# Reshaping a minibinder against TonB

The target is TonB from Chromatiaceae, possibly a single domain of the protein, and the starting design is a 72-residue minibinder. All structures and binding effects described here are predictions, and none has been measured.

Target: MHAGTTPSKRTESRTEQTGVDRPARPIAGNPPPRYPRRARRQGVEGRVLIRVVVGADGRVGATTLIESSGHRLLDDAALRAVARWRFAPAWQAGRAVAAQLTVPVIFRLESG

Starting design: MPDNIAFTGGIPDVKPENYTDEELEKIALKFFKKFAKEYGFEYSENAVFDVEYDDEDGGLYFAFLEDLKKKR

The binder's first strand pairs with the target strand running from P104 to E110. Its first helix lies against target I106, R108 and E110, while its acidic residues E52, D54, E56 and D57 face target R34, R37, R40 and R41.

Each round makes substitutions in the reference, the best design so far, and is compared with it. Substituted residues always belong to the binder, and the partners they touch belong to the target.

## Round 1: G9R, I11V, D54E

G9 and I11, in the first strand, only graze the target, while loop residue D54 forms salt bridges with target R37 and R40. The combination is computed to be strongly unfavorable. No reliable pose emerges, so the cause is unclear, though adding arginine near such a basic surface could contribute.

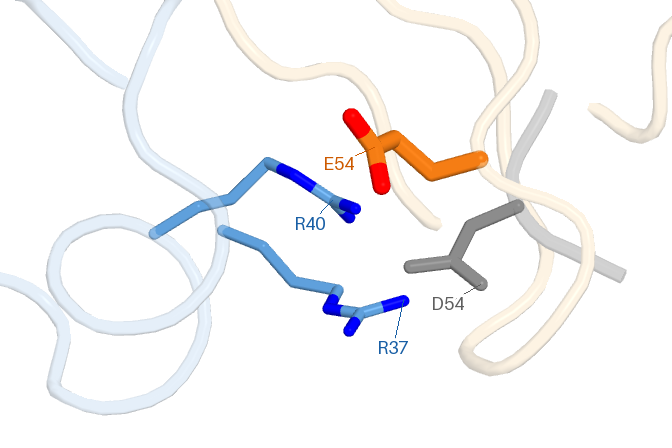
D54E beside target R37 and R40, with the old side chain gray, the new one orange and target residues blue. Dashes in these pictures mark polar contacts in a single prediction; a bond that most other predictions lack is treated as absent in the text.

## Round 2: L65H

L65, in the third strand, rests against target N30 and W85. Histidine here is computed to be neutral, and the reference stays. H65 touches target P32 instead, perhaps an even trade.

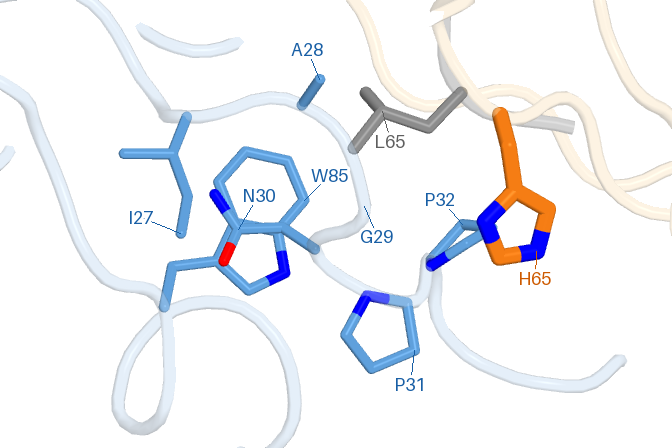
L65H with target N30, P32 and W85.

## Round 3: T8R

T8, in the paired strand, hydrogen-bonds to the backbone of target P33 and touches R34, Y35 and F107. The substitution is computed to be unfavorable, with no dependable pose. A long, charged side chain probably fits poorly against these rings.

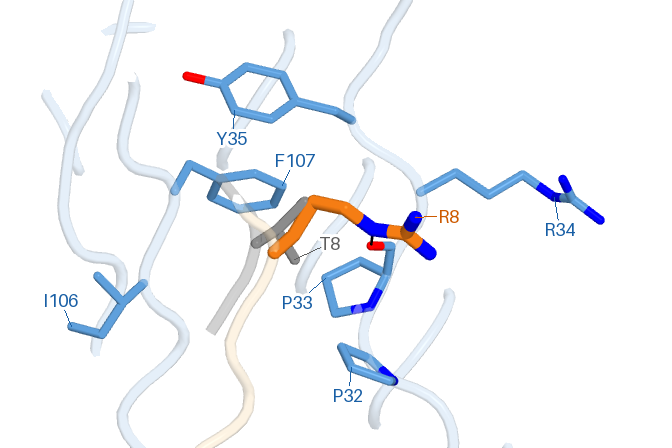
T8R among target P33, R34, Y35 and F107.

## Round 4: G10K, L65F

G10 makes backbone hydrogen bonds with target R108 and E110, and L65 contacts N30 and W85. This pair is computed to be highly unfavorable. The binder's placement becomes uncertain; lysine may crowd the paired strands, but phenylalanine could also be responsible.

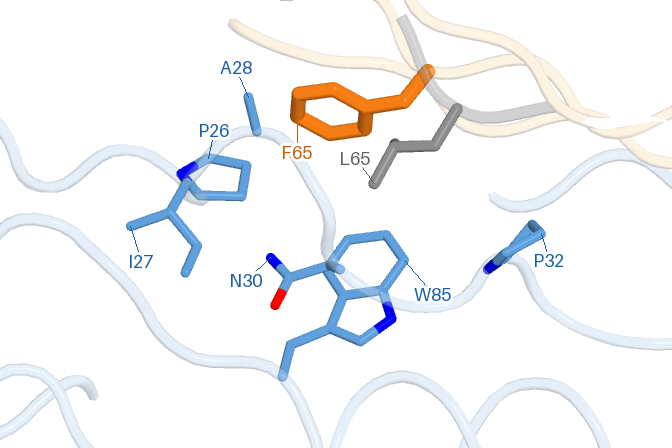
L65F near target N30, P32 and W85.

## Round 5: P2V, D57W

Both sit in loops, P2 against target P104 and D57 in a salt bridge with R41. Together the substitutions are computed to be very unfavorable. No trustworthy pose remains, and the missing negative charge is one possible cause.

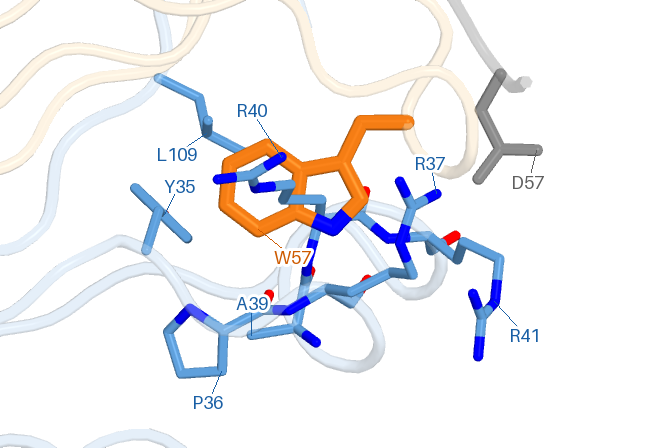
D57W laid onto the reference pose, near target R37, R40 and R41.

## Round 6: T8V

Valine keeps the branched shape of T8 but lacks the hydroxyl that bonds to target P33. The change is computed to be favorable and becomes the reference. V8 retains the backbone bonds to target I106 and R108 and nestles against P33, Y35 and F107. With arginine's result, this suggests a site suited to a compact, nonpolar side chain.

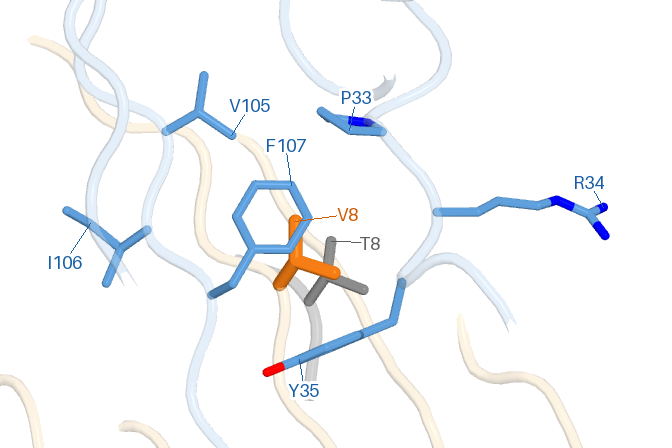
T8V among target P33, Y35 and F107.

## Round 7: G9N, Y39D

G9 lightly brushes target Y35 and R108, while Y39, in the first helix, hydrogen-bonds to R108. The result is computed to be strongly unfavorable, without a credible pose. Either the glycine's backbone freedom or the tyrosine's reach may matter.

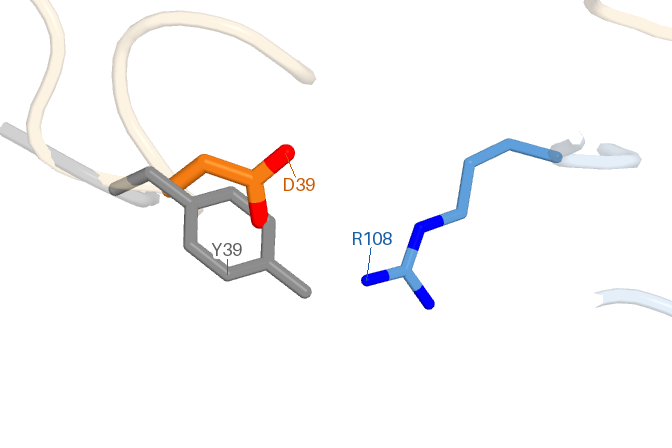
Y39D laid onto the reference pose, beside target R108.

## Round 8: A6I, D57E, L65I

A6, in the paired strand, touches target W85 and V105; D57 pairs with R41; L65 touches W85. The set is computed to be favorable, and all three carry forward. I6 also reaches target P33 and V103, E57 keeps the salt bridge, and I65 adds P32. Fuller hydrophobic packing is a plausible reason, though no single substitution can be credited.

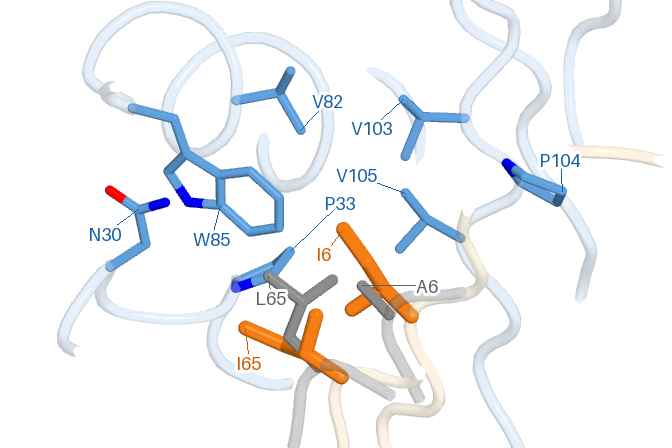
A6I and L65I around target P33, W85, V103 and V105.

## Round 9: F31M, K69T

F31, in the first helix, lies against target R108, L109 and E110, and loop residue K69 touches P23. These substitutions are computed to be favorable and join the reference. M31 keeps the same partners, while T69 adds a hydrogen bond to target R25. That bond, one less positive charge or methionine's flexibility might each help.

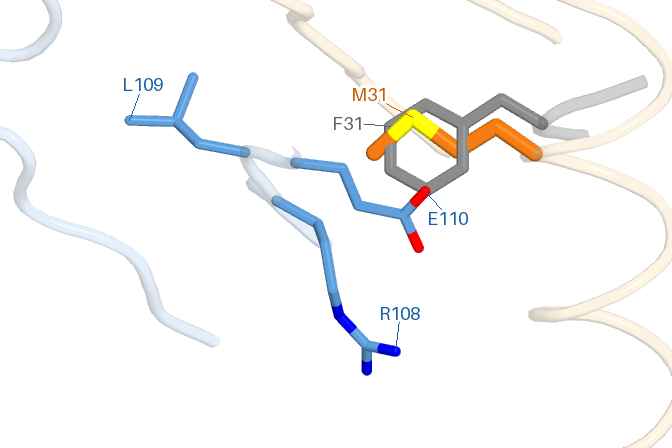
F31M against target R108, L109 and E110.

## Round 10: F35V, E52R

Helix residue F35 covers target I106, and E52, in the second strand, forms salt bridges with R34 and R40. The outcome is computed to be very unfavorable. V35 still reaches I106 and adds R108, but R52 has no lasting partner. Charge reversal beside arginines is a likely cost, and the smaller valine may add to it.

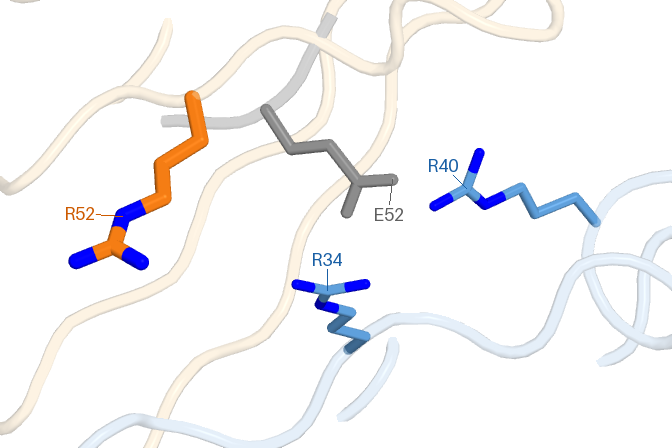
E52R near target R34 and R40.

## Round 11: G10A, E66Q

G10 pairs with target R108 and E110 through its backbone; E66, in the third strand, has no regular partner. The pair is computed to be favorable and is kept. A10 preserves the pairing and touches target Y35 and L109, while Q66 stays unengaged. Binder E57 also gains a salt bridge to R40 as E52 loses one. The new methyl group may fill a small gap, although it is not tested alone.

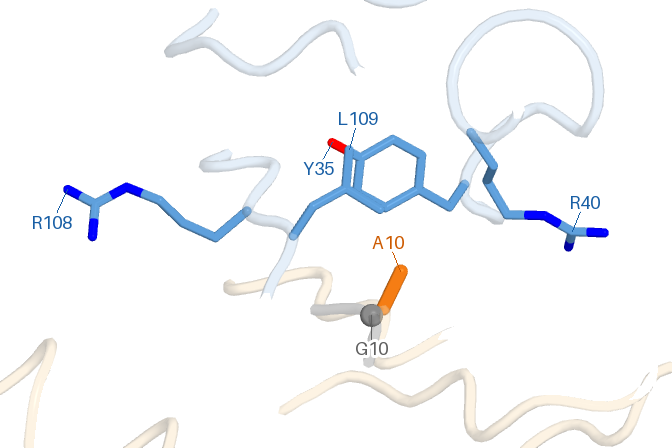
G10A beside target Y35 and L109.

## Round 12: I5K, D13K, E56Y

Strand residue I5 contacts target P104 and I106. In the loops, D13 hydrogen-bonds to the backbone of target G112, and E56 pairs with R37. The trio is computed to be highly unfavorable, leaving the pose unresolved. All three make the binder more positive, which probably suits this target poorly.

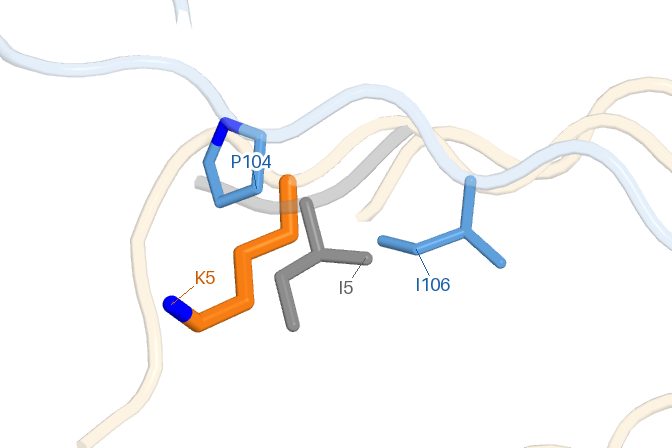
I5K laid onto the reference pose, by target P104 and I106.

## Round 13: P12E, K71N

P12, just past the first strand, leans on target L109, while K71, near the C-terminus, has no consistent contact. These changes are computed to be unfavorable. E12 gains a backbone bond to target E110 but gives up L109, and N71 remains free. Proline's packing or rigidity may be worth more than that bond.

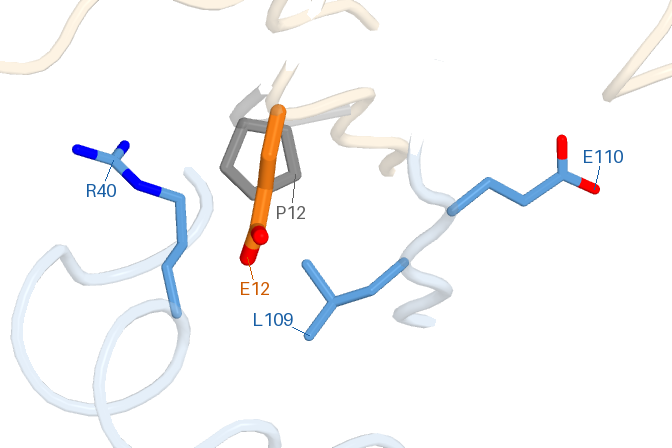
P12E near target R40, L109 and E110.

## Round 14: D3V, K70E

Loop residue D3 has no stable partner, and K70 sits near the like charge of target R25. Replacing both is computed to be unfavorable. V3 touches target L101 and E70 only skims R25, so the contacts do not explain the loss.

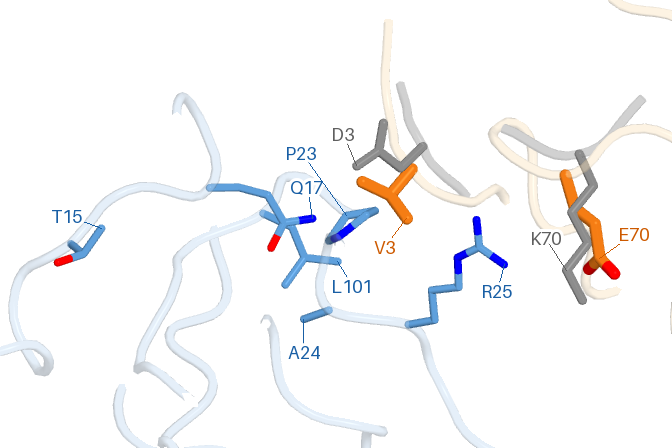
D3V and K70E with target R25 and L101.

## Round 15: F7L

F7, in the paired strand, lies against target I106 and R108. Leucine is computed to be strongly unfavorable. It keeps both partners, but elsewhere binder I6 loses target P33 and binder P12 loses L109. The aromatic ring may help seat the whole strand.

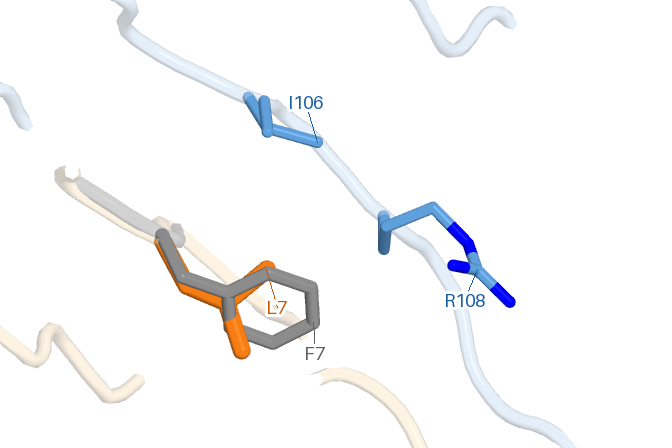
F7L against target I106 and R108.

## Round 16: I6K, F35K

I6 sits among target P33, W85, V103 and V105, and F35 covers I106 and R108. The two lysines are computed to be very unfavorable. No convincing pose is found, plausibly because both put charge into hydrophobic contacts.

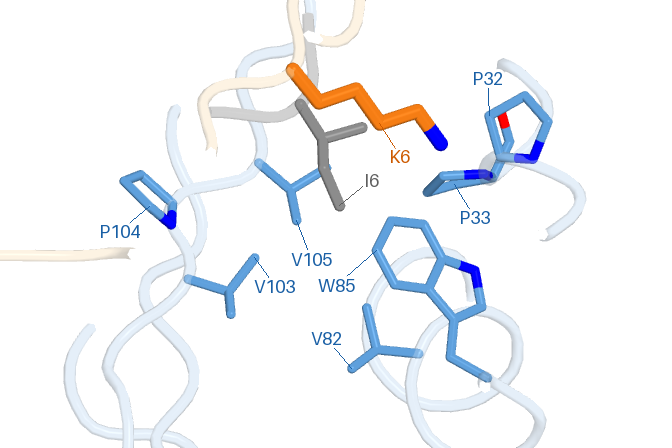
I6K laid onto the reference pose, among target P33, W85, V103 and V105.

## Round 17: D13G, D54Y, E57F

D13 bonds to target G112, D54 pairs with R37 and R40, and E57 with R37, R40 and R41. This combination is computed to be highly unfavorable, and the pose shifts. G13 disengages, Y54 grazes target R34, and F57 merely rests on R37. Aromatic contact seems a poor replacement for the salt bridges.

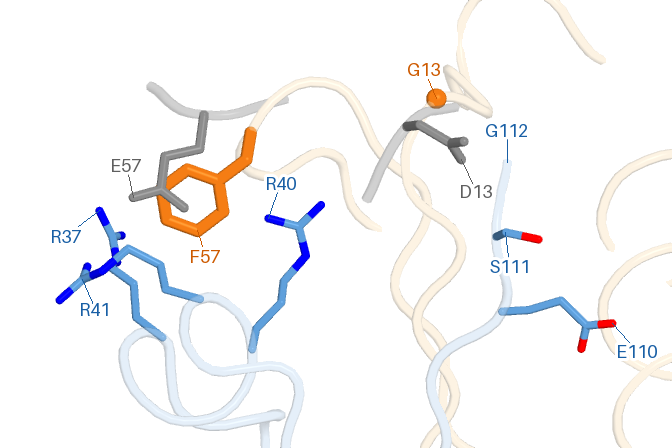
E57F and D13G with target R37, R40, R41 and G112.

## Round 18: A10Y, E57A

A10 touches target Y35 and L109, while E57 engages R37, R40 and R41. The pair is computed to be strongly unfavorable. Y10 keeps its backbone bonds but trades Y35 for R40, and A57 makes no salt bridges. Excess bulk, lost charge or both could be responsible.

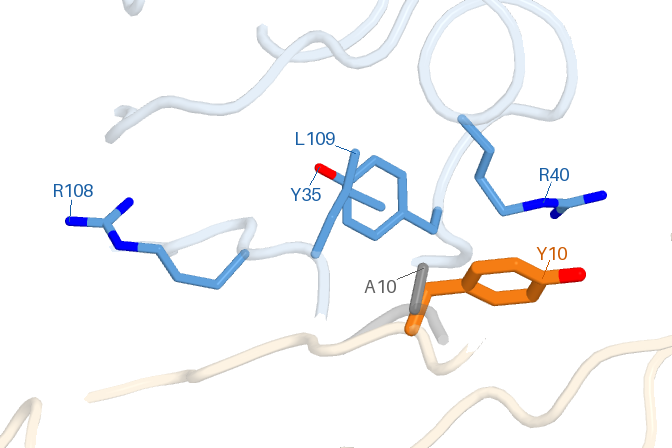
A10Y among target Y35, R40, R108 and L109.

## Round 19: I5L, D54S

I5 contacts target P104 and I106, and D54 pairs with R37 and R40. The substitutions are computed to be unfavorable. L5 keeps both partners whereas S54 has none, making the lost salt bridges the likelier cause.

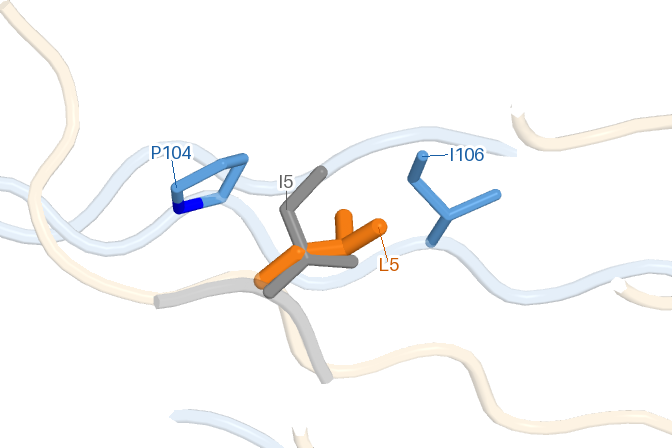
I5L beside target P104 and I106.

## The final design

The best design comes from round 11 and carries A6I, T8V, G10A, F31M, D57E, L65I, E66Q and K69T. It is computed to be far more favorable than the start, with a confidently predicted interface.

Final design: MPDNIIFVGAIPDVKPENYTDEELEKIALKMFKKFAKEYGFEYSENAVFDVEYDDEEGGLYFAFIQDLTKKR

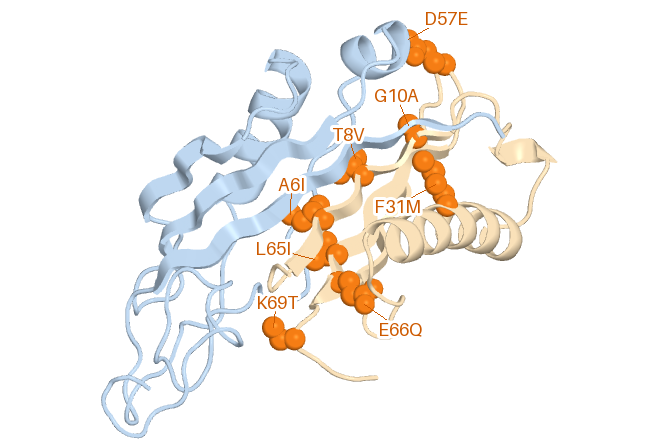
The final complex, with the target pale blue, the binder pale orange and side chains that differ from the start as orange spheres.

## What this target wants

The predictions favor a binder strand that pairs with target P104 to E110 and carries well-fitted nonpolar side chains. The clearest evidence, from single substitutions, supports valine at binder position 8 and phenylalanine at 7. Combined substitutions point to isoleucine at 6, facing target W85 and V105, and a small alanine at 10. Around this strand, the best design keeps hydrophobic contacts through its I5, P12, M31, F35 and I65.

The predictions also favor acidic side chains at binder positions 52, 54 and 57, facing target R34, R37, R40 and R41. They argue against removing or reversing those charges, placing lysine or arginine along the paired strand, or adding much bulk at position 10, though most of these cautions rest on substitutions tested together.